# Redesigning a minibinder for a TerB-C domain-containing protein

The target is a TerB-C domain-containing protein from Cyclobacteriaceae.

Target sequence: MTVQINSNYLEKYAEEYATIVCERYYSGKQFITGQDIIQLTSSIQVNFFVIKRLFELWQEELNKLKSNPYFDYRDISVHEALTQFMNVLSRRIKVEKGHLQPLVKHALMQSVQVATDPVSFYQKEIDKAPSGKINEYLKENKKYYKWNAQVISFLIDKAGFGHDESAYKRAIAANYQVISENLESVNLLIATLGDVKAFDLDAYLIQNDTPASLEKEPEQEVSNKEESSFFDEVEKDTTPSPETPVKTEIKEEPKAVVTMERPKPSSASSSISASELKHRFSAETYRGMKGVIGELSEGLAINQRFMFTKELFDGNADLLSHALKSIDNCNSFDQAIELINQRYVSELGWEGSSEEVQEFLQLVYRRFLD

Starting binder: MSREEYLEFLEDAVDDVIDNGGDISPSDQRELLFQLFFFSFPYGSSDDVDDLLDRLEDYIFSSS

Modelled complex:
């Protein structure tokens, strides 16, 4: 592509775009989690590039950690512990406004670039790959590519080019020459940004040829230096990975599979003793995780949410959500156990010895630890 | 949770969403999709996860 670009326009637009998006989302919330990033804007490519940027920044922090010269990160025990840490962390994504906004700005700029110059964009993706791992990098990142993905998709999952960066770049350019008339319209892709802020494609693509009457700047004071420094600094500033499971209303339940279990008899001796649980749980090592759990309604990972809904609440996620909110309103573990005994043990057939019940009760116990 | 246990959970959850779509909330469906994006963070790339992601993504965005 030989078209000139107005980098200042894109920088200013992306900053304003990200400001609007974040002001809309955070007007009633302190944090964003994965469920809301997926639908953050009406432009799916922007949303997926926010996720991609989050992963890139965390990968950079992990690489810094593993380069520490005083410890052996290749030891099997250390590797396993690190993998478990990353596993837990992946379910604890929780991002504040000040840290999300640079991600959205970066994602928007990447989305415009892939829409308007997909050859250059995908060739730069090749440059990001670790030495000798181009196919692996593309395979990992293919899930983020929604706009003009056909430019790169023919190279993903193929073993034909080995690790030759130049061969990949030439193949990208050659494929584009063949398929460019069949790709998504630039105007249609860019139009999806308009739900936030209209993008002036003519102002972007014609910087050096004419003083555009479509532009009115306040062009130069704000964004020129920001563009180049911002790319580097955004990589540093956006490392939060909180995971906040949101509960929610599961609206339509085909309870057919669940409600038939309602007549299941409950044991007459199924009452749960708070004092016995306190003795057992206080003797365990779970105290190392106290203080991390805020409200239960915000603290469940998605796998726990699915498991508790299915196994403890007859597949009724509204019932789980209501239970968590009711427990969060209790003043003590004793009060929470009394509530649980009154409402759920007999009606839902909980056995105090079951693993699922015990895991749930451990979370309740930790909620009320200080 | 081990890699295999978590992958099995993701497989079962995606199947449950697709088969029983009205039973699983839209926000839980989106959280599940987000977790499929992030699976590679602790475990690296996987063809199995890529297939789950494609299926769930198609379900979420074609049904909305």
């Amino acid at each position: 592509m030989t078209v000139q670009i107005n980098s200042n326009y894109l920088e200013k637009y992306a900053e304003e775009y990200a400001t609007i998006v974040c002001e809309r989302y955070y007007s009633g919330k302190q944090f964003i989690t994965g469920q809301d990033i997926i639908q953050l804007t009406s432009s799916i490519q922007v949303n997926f590039f926010v996720i991609k940027r989050l992963f890139e920044l965390w990968q950079e922090e992990l690489n810094k950690l593993k380069s520490n010269p005083y410890f052996d990160y290749r030891d099997i025990s250390v590797h396993e512990a690190l993998t478990q840490f990353m596993n837990v962390l992946s379910r604890r994504i929780k991002v504040e406004k000040g840290h999300l906004q640079p991600l959205v700005k970066h994602a928007l700029m990447q989305s415009v670039q892939v829409a308007t110059d997909p050859v250059s964009f995908y060739q730069k993706e090749i440059d990001k790959a670790p030495s000798g791992k181009i196919n692996e990098y593309l395979k990992e990142n293919k899930k983020y590519y929604k706009w003009n993905a056909q430019v790169i998709s023919f190279l993903i999952d193929k073993a034909g080019f080995g690790h030759d960066e130049s061969a990949y770049k030439r193949a990208i350019a050659a494929n584009y020459q063949v398929i460019s008339e069949n790709l998504e319209s630039v105007n249609l892709l860019i139009a999806t940004l308009g739900d936030v802020k209209a993008f002036d494609l003519d102002a972007y693509l014609i910087q050096n040829d004419t003083p555009a009457s479509l532009e009115k700047e306040p062009e130069q004071e704000v964004s020129n230096k920001e563009e180049s420094s911002f790319f580097d600094e955004v990589e540093k500033d956006t490392t939060p990975s909180p995971e906040t499971p949101v509960k929610t209303e599961i609206k339509e339940e085909p309870k057919a599979v669940v409600t038939m279990e309602r007549p299941k008899p409950s044991s007459a001796s199924s009452s749960i003793s708070a004092s016995e649980l306190k003795h057992r749980f206080s003797a365990e090592t779970y105290r190392g995780m106290k203080g991390v759990i805020g409200e239960l309604s915000e603290g469940l990972a998605i796998n726990q949410r699915f498991m508790f809904t299915k196994e403890l609440f007859d597949g009724n996620a509204d019932l789980l959500s209501h239970a968590l909110k009711s427990i969060d309103n209790c003043n003590s573990f004793d009060q929470a156990i009394e509530l649980i005994n009154q409402r759920y043990v007999s009606e839902l057939g909980w056995e105090g010895s079951s693993e699922e019940v015990q895991e749930f009760l451990q979370l309740v116990y930790r909620r009320f630890l200080d | 949770m081990s890699r295999e246990e978590y992958l099995e959970f993701l497989e079962d959850a995606v199947d449950d969403v697709i088969d029983n779509g009205g039973d699983i909330s839209p926000s839980d469906q989106r959280e599940l999709l987000f977790q499929l994006f992030f699976f590679s963070f602790p475990y690296g790339s996987s063809d199995d996860v890529d297939d789950l992601l494609d299926r769930l993504e198609d379900y979420i965005f074609s049904s909305s």

All structures and binding effects described here come from computation, not experiment.

## 1. D16→F and F34→W

If D16→F and F34→W are introduced into the binder, the prediction is impaired binding. F16 gains contact with target F306, while W34 keeps the phenylalanine's nonpolar neighbours and hydrogen-bonds to the target's S90 backbone. However, the binder shifts and its Q35 loses a bond to that same backbone, possibly offsetting the gains. The starting sequence remains the working design.

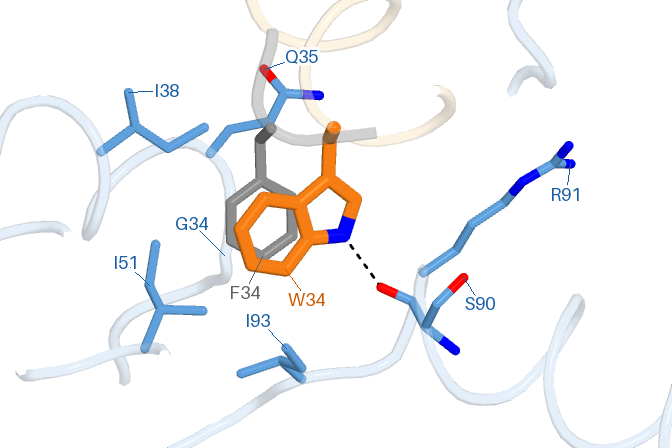
F34→W, with the old side chain gray, the new one orange, and target residues including I38, I51, S90 and I93 blue. In every panel, a dashed line is a polar contact in that particular model; a bond that most other predictions lack is treated as absent in the text.

## 2. F41→E and P42→Q

With F41→E and P42→Q, predicted affinity is higher. In binder helix 2, F41 lies against target F55, W58 and M86. E41 keeps F55 and finds partners suited to a carboxylate: a salt bridge to target K143 and a hydrogen bond to Y144. Q42 retains proline's contact with target M86 but loses N87. Both changes enter the working design, their separate contributions unknown.

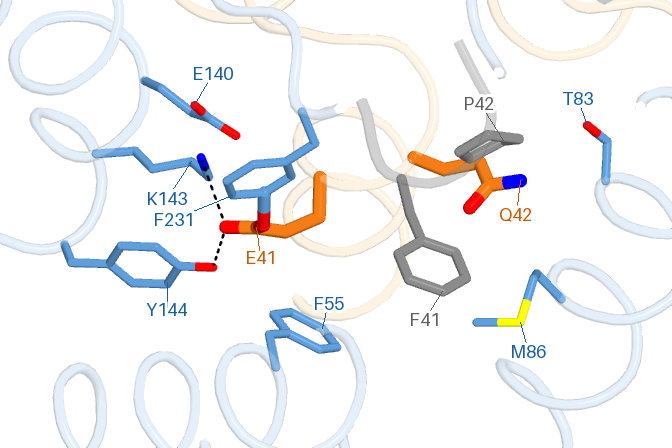
F41→E and P42→Q with target F55, M86, K143 and Y144.

## 3. R30→L and F61→D

After R30→L and F61→D, modelled binding deteriorates sharply. Leucine in helix 2 cannot make arginine's hydrogen bonds to target Q35 and Q39. In helix 3, aspartate gives up the ring's hydrophobic packing against target I44 and F48. Either loss could be costly, and neither change is kept.

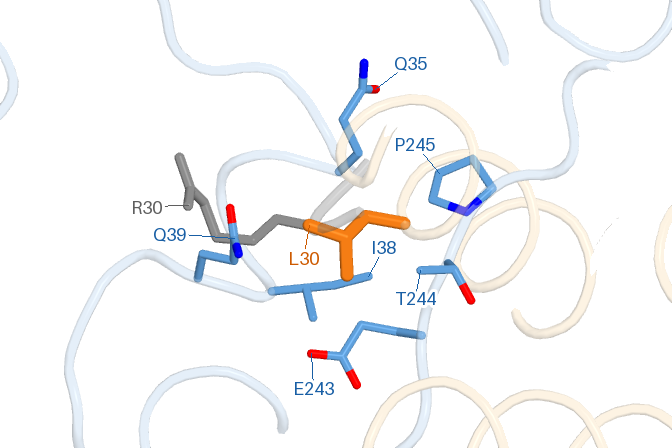
R30→L with target Q35, I38 and Q39.

## 4. E31→I and Q42→H

E31→I with Q42→H leaves computed affinity greatly diminished. I31 still meets target Q35 but loses A301 and I302, and H42 only grazes target M86, where glutamine rests. Binder Q35 also loses its hydrogen bonds to target S90, suggesting that helix 2 is less well seated. The pair is discarded.

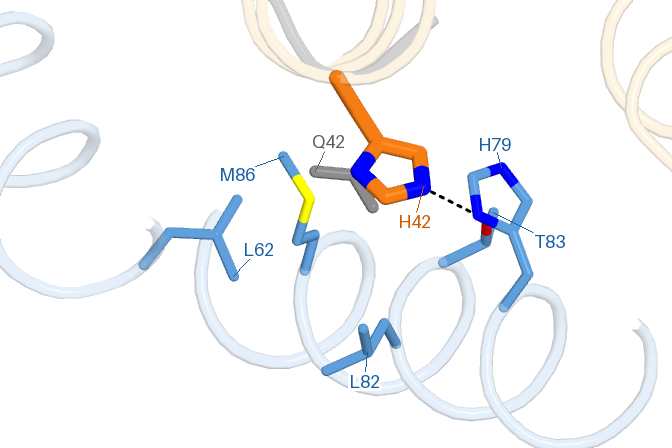
Q42→H with target T83 and M86, the old binder superimposed on the new pose.

## 5. E5→R and Y43→T

Assuming the binder acquires E5→R and Y43→T, the complex is expected to be less stable. Position 5 in helix 1 has no lasting target contact either way. Y43 touches target T83 and hydrogen-bonds to N87, whereas the shorter threonine reaches neither, a plausible source of the decline. The working design stands.

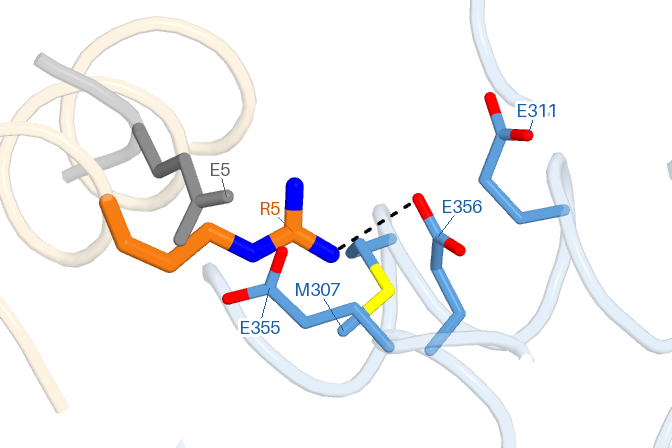
E5→R with target M307, E311, E355 and E356.

## 6. D50→E and E57→T

The predicted effect of D50→E and E57→T is that binding gets neither stronger nor weaker. In helix 3, the longer E50 reaches a salt bridge with target K142. T57 stays against target F48 but forfeits the bridge to K146, which binder D54 takes over. These exchanges may balance, and neither change is adopted.

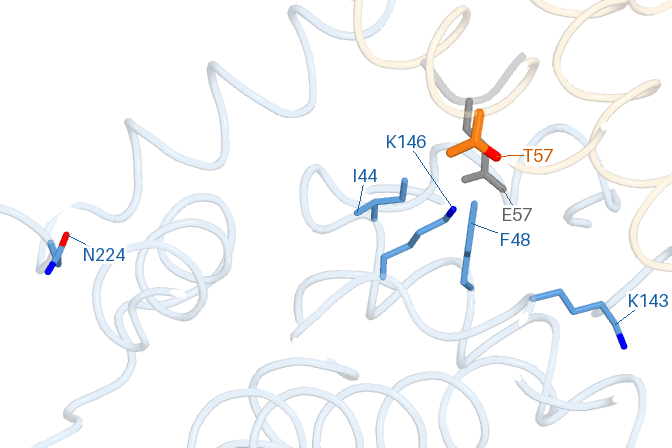
E57→T with target F48 and K146.

## 7. L33→Q and E41→K

Introducing L33→Q and E41→K is predicted to impair binding severely. Q33 keeps leucine's contact with target I38 but sets a polar amide against a hydrophobic side chain. K41 trades the bonds to target K143 and Y144 for one to Q59, perhaps because K143 repels its positive charge. Both changes are dropped.

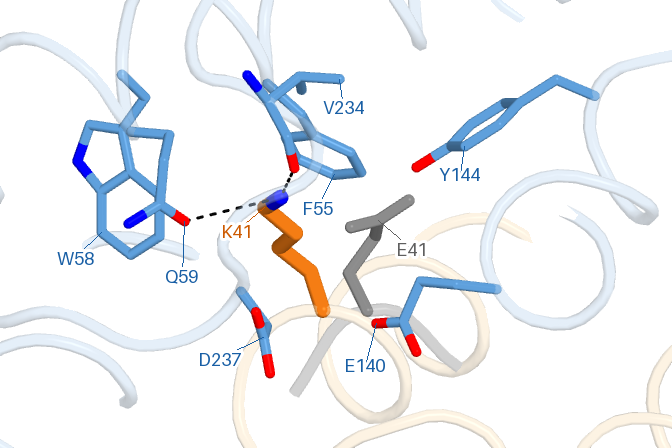
E41→K with target F55, Q59 and Y144.

## 8. R3→K and A13→Q

The variant carrying R3→K and A13→Q has computed affinity similar to the working design's. In helix 1, neither residue at position 3 engages the target steadily, while position 13 switches from target F306 to I302. Binder E5 gains a salt bridge to target K310 as contacts with M307 disappear, apparently an even trade. The variant is set aside.

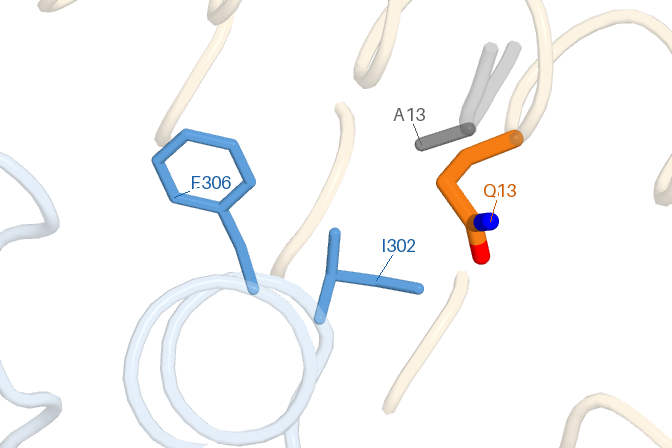
A13→Q with target I302 and F306.

## 9. E41→W and D50→H

After E41→W and D50→H, modelled binding remains comparable. W41 surrenders glutamate's polar bonds but spreads across target F55, W58, Q59, L62 and M86. Position 50, previously unengaged, hydrogen-bonds to the target's K139 backbone. These gains may compensate for the missing salt bridge. The working design keeps E41 and D50.

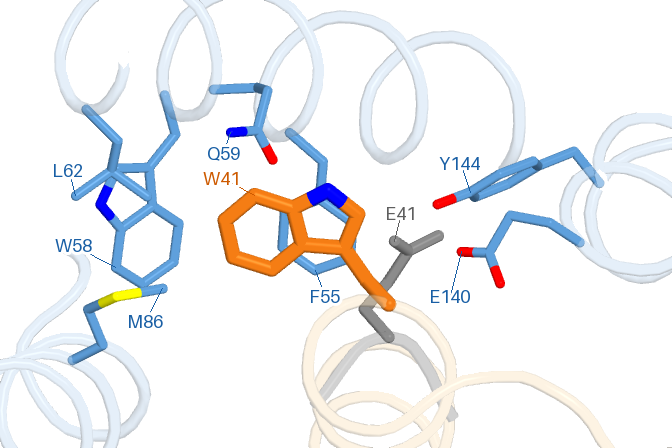
E41→W with target F55, W58, L62 and M86.

## 10. V17→F and G44→S

V17→F with G44→S leaves predicted affinity diminished. Position 17 in helix 1 loses its glancing contact with target I302, and loop residue S44 merely brushes target E140. These marginal contacts explain little, although the binder shifts and its R30 and Q35 lose hydrogen bonds to the target backbone. Neither change is retained.

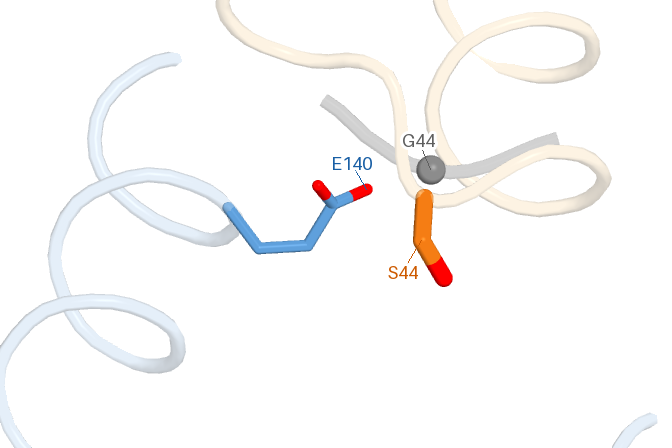
G44→S with target E140, the old binder superimposed on the new pose.

## 11. S45→R and S46→K

Should the binder acquire S45→R and S46→K, the complex is expected to be much less stable. In the loop before helix 3, R45 keeps serine's contact with target E140 and adds packing and a backbone hydrogen bond at K139. Position 46 stays unengaged. Positive charge near the target's lysines may be unfavourable, but the contacts alone do not explain so large a decline. The pair is rejected.

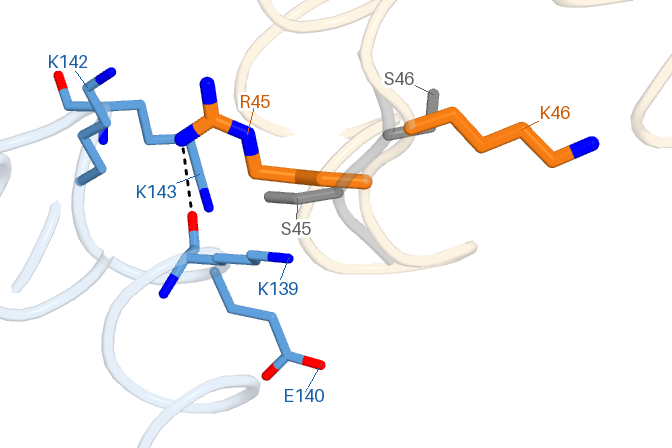
S45→R and S46→K with target K139, E140, K142 and K143, the old binder superimposed on the new pose.

## 12. L33→G and E57→R

The computed effect of L33→G and E57→R is that binding gets far weaker. Glycine removes most of the packing against target I38 and may loosen helix 2. R57 still touches target F48, but replaces the salt bridge to K146 with a close approach of like charges. The working design is unchanged.

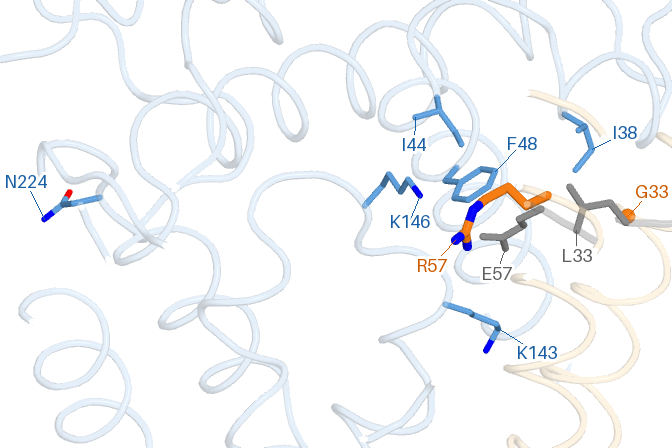
L33→G and E57→R with target I38, F48 and K146.

## 13. F38→Y and S45→A

If F38→Y and S45→A are introduced, the prediction is improved binding. In helix 2, Y38 preserves the ring's contacts with target F55, W58, M86, N87 and S90 and adds hydrogen bonds to N87 and the M86 backbone. A45 touches target E140, as serine does. The added hydroxyl is the likelier explanation, though it is not tested alone. Both changes join the working design.

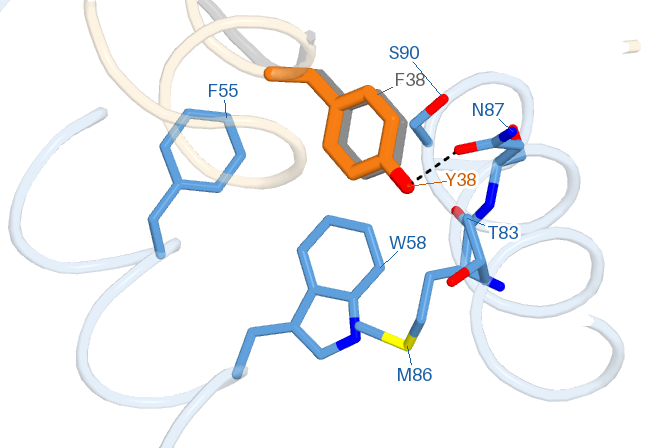
F38→Y with target F55, W58, M86, N87 and S90.

## 14. D16→F and F61→Y

With D16→F and F61→Y, predicted affinity is lower. F16 extends aspartate's contact with target F306 to T309 and G315. Y61 keeps target I44 and hydrogen-bonds to the I38 backbone, but leaves F48. As in variant 1, extra contact at position 16 brings no net benefit, and the changes are discarded.

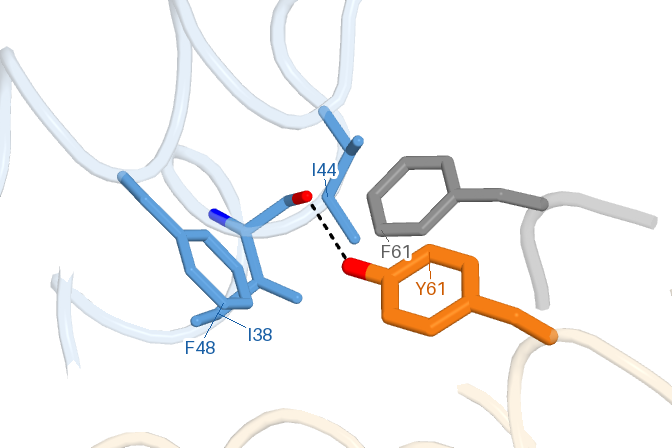
F61→Y with target I38, I44 and F48.

## 15. F34→W and F61→Y

After F34→W and F61→Y, modelled binding remains comparable. W34 adds target L54 and a hydrogen bond to the S90 backbone, while Y61 here keeps both target I44 and F48. Each change accompanies a decline when paired with D16→F, which casts suspicion on F16 without proving it responsible. Neither is carried forward.

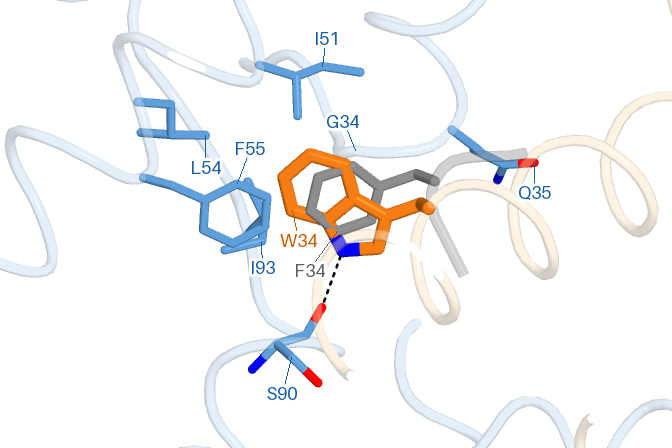
F34→W with target I51, L54, F55, S90 and I93.

## What the target wants from a binder

The best design combines F38→Y, F41→E, P42→Q and S45→A. It is predicted to bind far better than the starting binder, with a confidently modelled interface.

Final sequence: MSREEYLEFLEDAVDDVIDNGGDISPSDQRELLFQLFYFSEQYGASDDVDDLLDRLEDYIFSSS

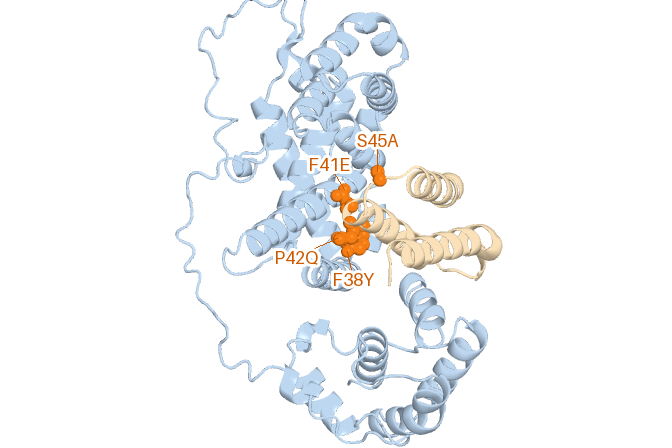
The final complex, with the target pale blue, the binder pale orange and the changed side chains as orange spheres.

The predictions favour a hydrophobic face on binder helix 2, with L33 against target I38 and aromatic rings at 34 and 37 against target I51 and F55. Tyrosine suits position 38, combining packing with hydrogen bonds. Position 41 suits glutamate, which pairs with target K143 and Y144, although tryptophan performs comparably alongside D50→H.

Around this core, the favoured designs keep hydrogen-bonding side chains at binder R30, Q35 and Y43. Helix 1 rests F9 on target F306, and helix 3 offers an aromatic ring at 61 to target I44 and F48, plus an acidic partner for K146.

Because every change comes in a pair, the cautions are inferences. The predictions disfavour positive charge at binder positions 41, 45, 46 and 57, glycine or glutamine at 33, phenylalanine at 16, and loss of the rings at 43 and 61.